# Side-chain changes in a minibinder against an aphid phosphatidylethanolamine-binding protein

An isoleucine, the last of three in a row, lies in a loop of the target, a phosphatidylethanolamine-binding protein from Cinara cedri. Acidic residues sit near this hydrophobic stretch, and a 69-residue helical minibinder was modelled across both features. All structures and effects on binding were predicted from computer-generated interfaces, and none was measured.

Target sequence: MWKLTTLCLMCVCVALSDAYWFCSTSNHVVRAMENEGIEKVVANALPSIKLSVKYPESGFEVDLGNELKPKDLNNIPEVHWDEANEKKNYTLIFTDPDVPSRTNPINKEFLHWLVVNIPGNRVKDGKVIADYVGPAPPKGTGLHRYVFLVFEQEDGMYNFPKFNFIDNRTAVGRPLFSTNLFLMDNNLIIIPLAGNFFKAQYDDSVPVTHKQIGLQP

Starting binder sequence: MFRVEDLSPEDRRYYRQLLKAIRFYRRHPDHDPDQLLRAIYRYKEDNPNAHDFIIERYLREYRRLLRER

Each mutation was made in the working design, the best binder up to that point, and compared with it.

## 1. His31Thr

With His31Thr, the binder's predicted affinity held steady. Histidine, in the loop after helix 1, had packed against target Ser48, Ile49 and Leu193 and hydrogen-bonded to Glu83. The smaller threonine only grazed Ser48 and Ile49, and the pose shifted. The histidine's contacts appeared dispensable, but the mutation brought no gain and was not kept.

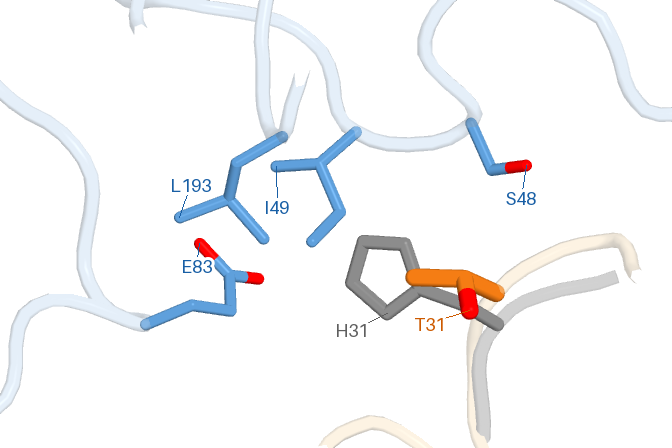
His31Thr, with the old side chain in gray, the new one in orange and target Ser48, Ile49, Glu83 and Leu193 in blue. Dashes in these pictures mark polar contacts in a single prediction; the discussion ignores those that don't recur across predictions.

## 2. Arg27His

Arg27His likely left binding neither tighter nor looser. In helix 1, arginine had formed salt bridges with target Glu152 and Glu154 while lying near the like-charged Lys88. Histidine made no lasting contact, and binder Arg23 stopped packing against Glu154. Relief of repulsion may have offset the lost attraction. Arginine was retained.

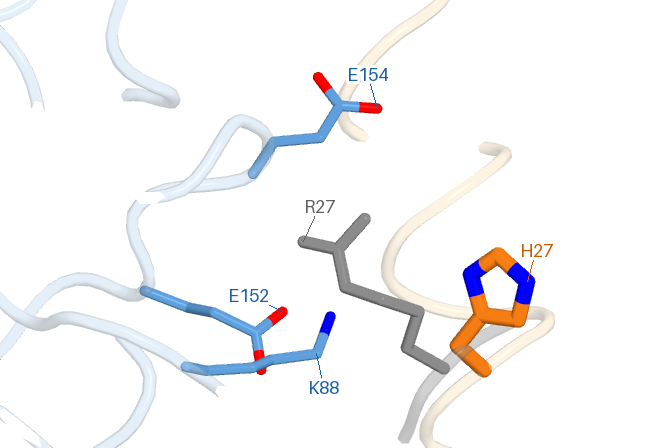
Arg27His with target Lys88, Glu152 and Glu154.

## 3. Phe24Val

Introduced into helix 1, Phe24Val was a large setback for predicted binding. Phenylalanine had rested on target Ile189, Ile191 and Leu193, whereas the valine variant could not be placed on the target with confidence. Valine was probably too small to cover this hydrophobic patch, and the mutation was discarded.

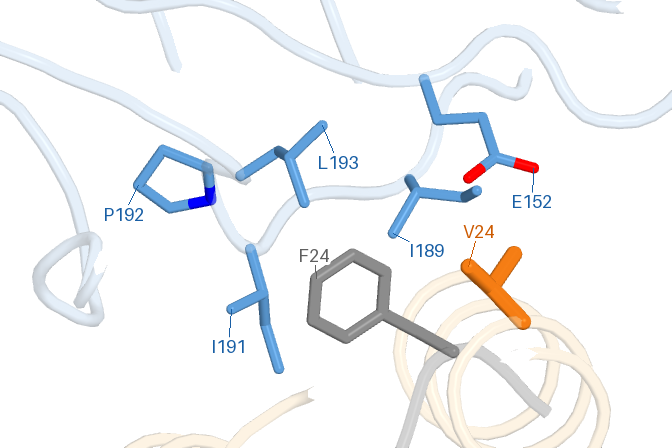
Phe24Val with target Ile189, Ile191 and Leu193.

## 4. Pro33Leu

When the binder carried Pro33Leu, its computed affinity rose. Neither residue, at the start of helix 2, touched the target consistently. The pose shifted, however: binder Asp32 gained a hydrogen bond to target Thr25, and binder Arg38 packed against target Phe22 and Glu39. Removing proline's backbone constraint may have let these neighbours settle differently. This became the working design.

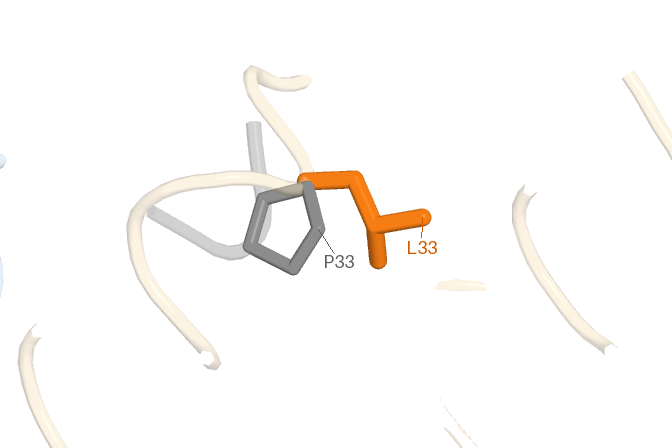
Pro33Leu, with no target residue near enough to be drawn.

## 5. Asp34Glu

Asp34Glu was expected to make the binder neither stronger nor weaker. Aspartate in helix 2 had only brushed target Cys8 and Phe22, while glutamate, longer by a methylene group, packed against Cys23. The charge was unchanged, and the new contact seemed to add little. Aspartate stayed.

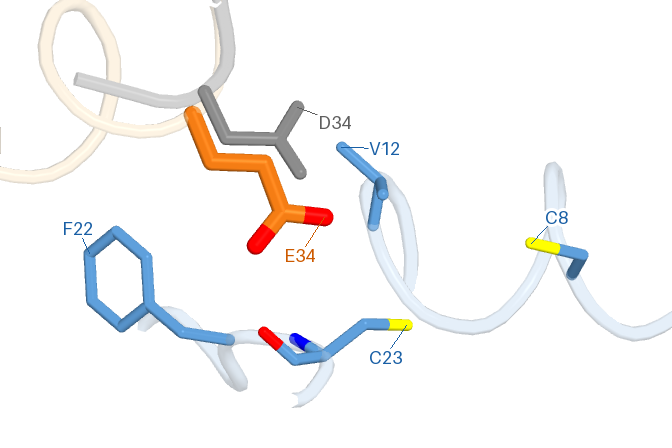
Asp34Glu with target Cys8, Phe22 and Cys23.

## 6. Glu45Asn

In helix 2, Glu45Asn was a neutral change for modelled binding. Neither the acid nor the uncharged amide engaged the target steadily. Elsewhere, binder Asp32 lost its hydrogen bond to target Thr25 and binder Arg38 left target Phe22, suggesting that these contacts alone did not explain the benefit of Leu33. The mutation was not adopted.

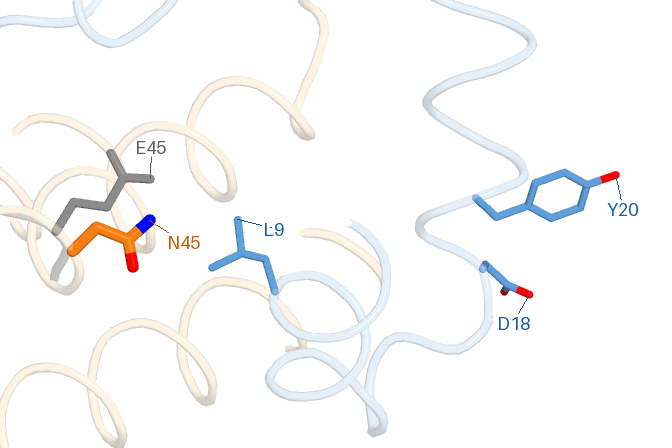
Glu45Asn with target Leu9, Asp18 and Tyr20.

## 7. Phe24Ile

With Phe24Ile, predicted affinity fell sharply. The ring's packing on target Ile189, Ile191 and Leu193 gave way to a complex with no reliable arrangement. Isoleucine is larger than valine, but both branch next to the backbone and lack a broad, flat face. Hydrophobicity alone thus seemed insufficient, and phenylalanine was retained.

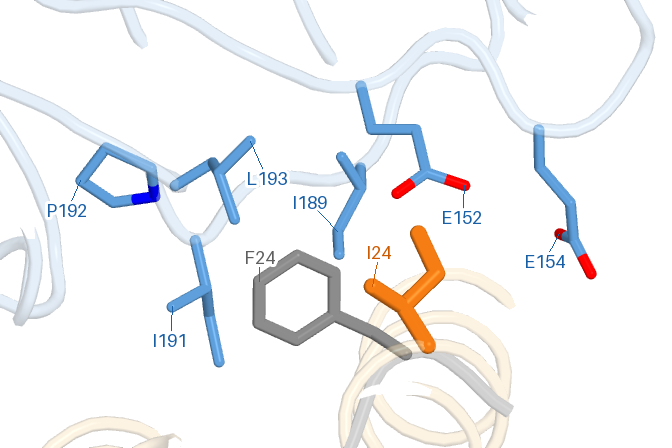
Phe24Ile with target Ile189, Ile191 and Leu193.

## 8. Asp32Pro

Asp32Pro was predicted to make a looser binder. This loop aspartate had hydrogen-bonded to target Thr25 and, through its backbone, to Ser48. Proline, with neither a carboxylate nor a backbone amide hydrogen, merely packed against target Asn27 and Ser48.

The pose shifted. Binder Lys20 traded a hydrogen bond to target Asn187 for a salt bridge with Asp155, and binder His28 lost its bond to target Glu83. New contacts from binder His31 to target Leu46 and Pro47 apparently did not compensate for the altered loop geometry. The mutation was dropped.

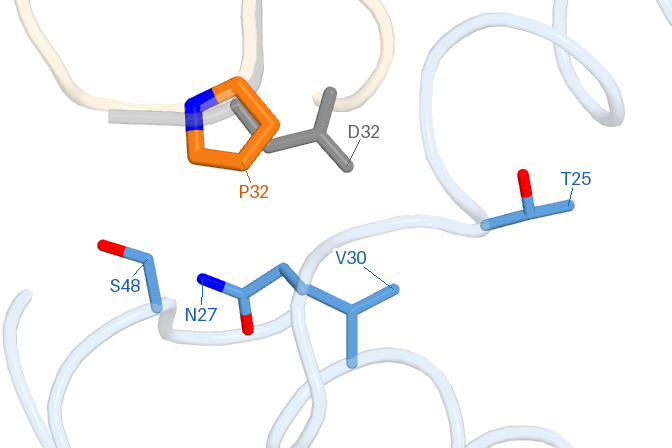
Asp32Pro with target Thr25, Asn27 and Ser48.

## 9. Gln17Ala

Placed in helix 1, Gln17Ala was neutral for computed binding. Glutamine had hydrogen-bonded to the backbone of target Leu188 and Ile190 and packed against Ile189 and Ile190. Alanine offered only packing, on Met184 and Ile190. Binder Lys20 exchanged its hydrogen bonds to target Asn187 for a salt bridge with Asp155, and binder Ala21 reached target Ile191. These gains may have balanced the losses. Glutamine was kept.

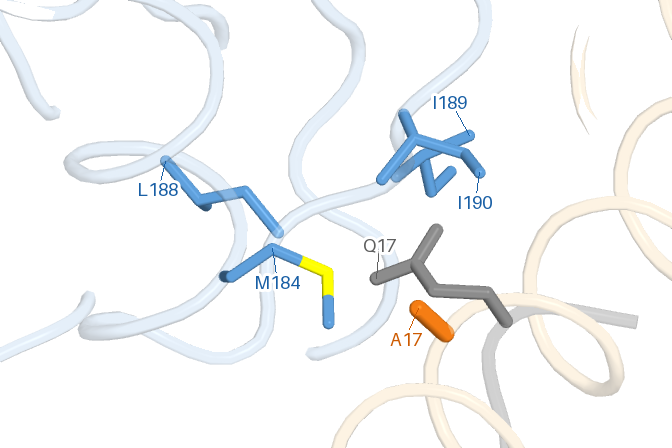
Gln17Ala with target Met184, Leu188, Ile189 and Ile190.

## 10. Leu37Thr

When the binder carried Leu37Thr, its expected affinity was about the same. Leucine in helix 2 had packed against target Val12 and Phe22, but the smaller, more polar threonine had no stable partner. The pose moved, and binder Arg38 and Tyr41 left target Phe22 and Tyr20, respectively. This packing apparently contributed little. The working design was unchanged.

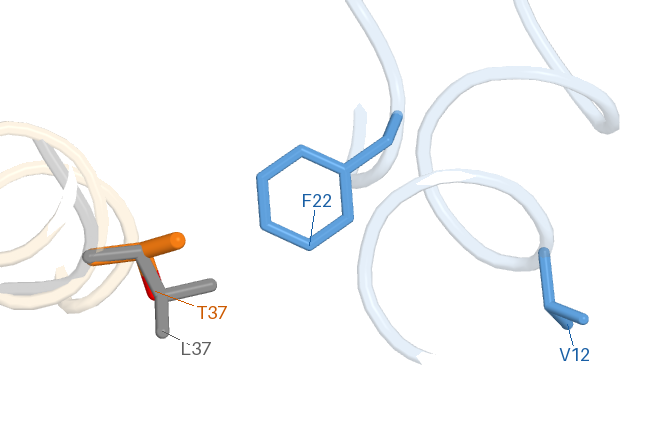
Leu37Thr with target Val12 and Phe22.

## 11. Gln35Arg

Gln35Arg made a far looser binder in the predictions. Glutamine in helix 2 had packed against target Val30 and Leu46 and hydrogen-bonded to the Leu46 backbone. Arginine kept the packing but replaced that bond with a salt bridge to target Glu39. Binder Arg38 stopped packing against target Glu39 and Asn44, and binder Tyr41 left target Tyr20. The longer, charged side chain may have competed with Arg38 while giving up a useful backbone anchor. It was rejected.

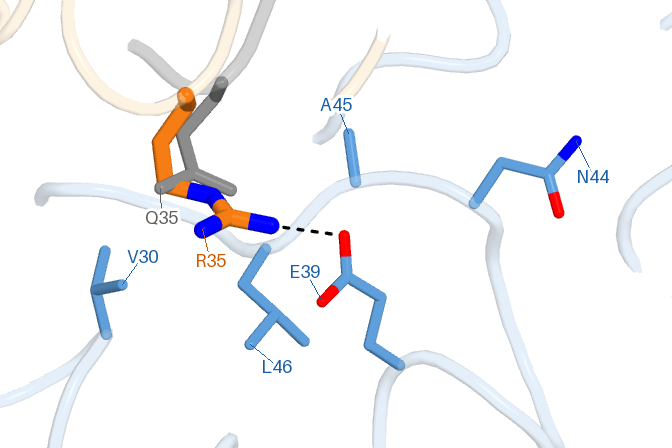
Gln35Arg with target Val30, Glu39, Asn44 and Leu46.

## 12. Glu45Tyr

Introduced into the working design, Glu45Tyr was neutral for predicted binding. Like glutamate and asparagine, the aromatic side chain found no steady partner on the target. This helix 2 position seemed indifferent to the changes in size and charge, and glutamate remained.

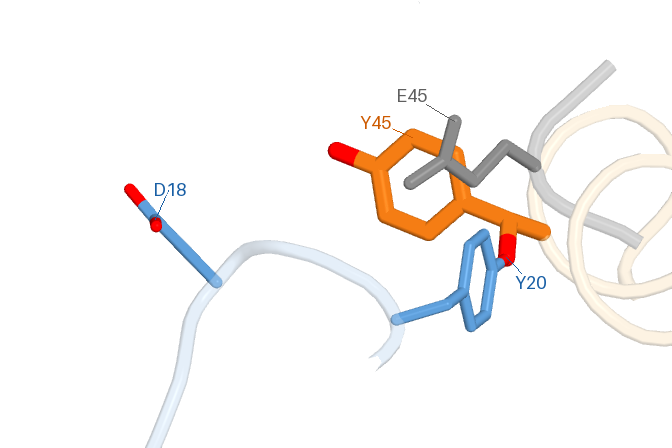
Glu45Tyr with target Asp18 and Tyr20.

## 13. Tyr41Phe

With Tyr41Phe, modelled affinity rose. Tyrosine in helix 2 had packed against target Ala15, Tyr20 and Phe22, whereas phenylalanine packed against Leu9. Binder Tyr14 gained a hydrogen bond to target Asn44 and packing on Ile190, although binder Tyr25, Gln35 and Arg38 lost packing on target Ile191, Val30 and Phe22, respectively. A ring without a hydroxyl may have suited the nonpolar leucine, though the contacts did not single out a cause. This became the working design.

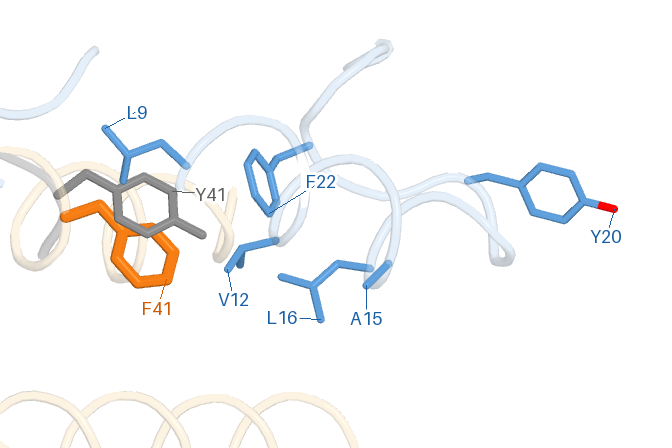
Tyr41Phe with target Leu9, Ala15, Tyr20 and Phe22.

## 14. Asp32Glu

Asp32Glu likely made the binder looser. Glutamate preserved the hydrogen bonds to target Thr25 and Ser48, but the pose shifted and binder Tyr14 lost its contacts with target Asn44 and Ile190. Binder Lys20 gained a salt bridge with target Glu154, and binder Ala21 and Tyr25 met target Ile191. Since proline had also shifted the pose and lowered predicted affinity, aspartate's particular geometry may have mattered more than the bonds alone. Aspartate was retained.

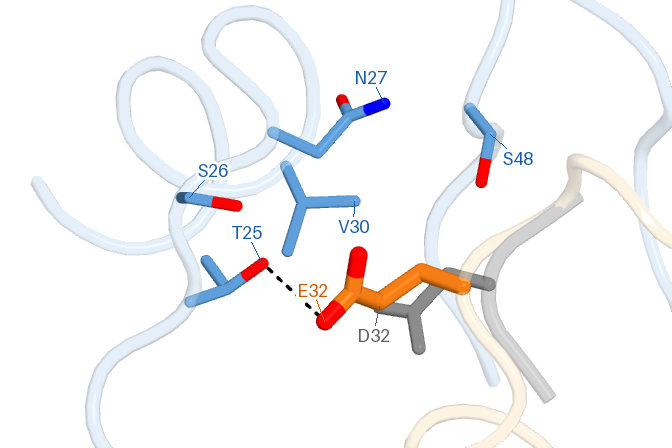
Asp32Glu with target Thr25 and Ser48.

## 15. His28Lys

In the loop after helix 1, His28Lys was a setback for computed binding. Histidine had hydrogen-bonded to target Glu83 and Glu152, and lysine formed salt bridges with both while keeping the packing on Leu193. Binder His31 lost contact with Leu193. Binder Lys20 exchanged a hydrogen bond to target Asn187 for a salt bridge with Glu154, and binder Ala21 and Tyr25 reached target Ile191. The compact ring may have supported the loop better than a flexible, charged chain. The mutation was not kept.

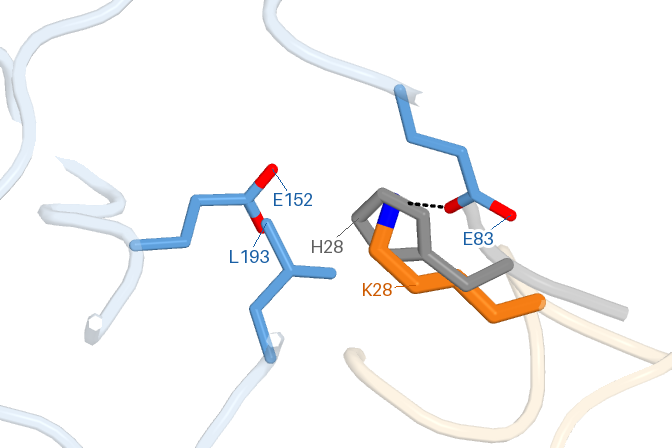
His28Lys with target Glu83, Glu152 and Leu193.

## Final design and the preferences of the target

The best design carried Pro33Leu and Tyr41Phe. It was predicted to bind far better than the starting binder, with a confidently modelled interface.

Final binder sequence: MFRVEDLSPEDRRYYRQLLKAIRFYRRHPDHDLDQLLRAIFRYKEDNPNAHDFIIERYLREYRRLLRER

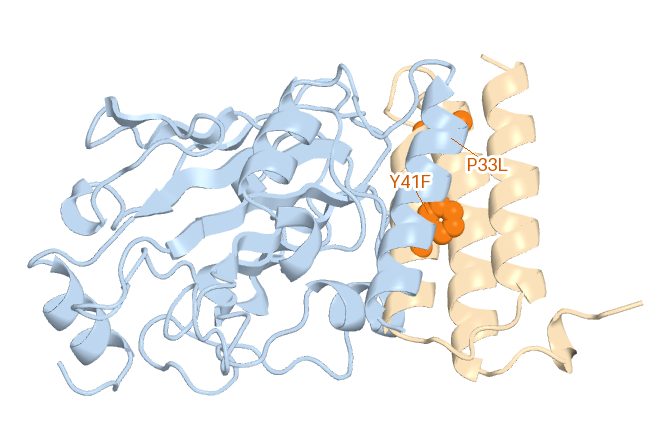
The whole final complex, with the target in pale blue, the binder in pale orange and the side chains that differ from the start as orange spheres.

Above all, the predictions favored an aromatic ring at binder position 24, over target Ile189, Ile191 and Leu193. In the binder's loop, they favored histidine at 28 beside target Glu83 and Glu152, and aspartate at 32 beside target Thr25 and Ser48. In helix 2, they favored leucine over proline at 33, glutamine at 35 against the target Leu46 backbone, and phenylalanine at 41 against target Leu9.

Binder positions 17, 27, 31, 34, 37 and 45 tolerated the substitutions tried. Binder Arg13, Arg23 and Arg38 formed salt bridges with the target's acidic residues but were not varied. The predictions argued against valine or isoleucine at 24, proline or glutamate at 32, and lysine at 28 or arginine at 35, even though the last two created new salt bridges.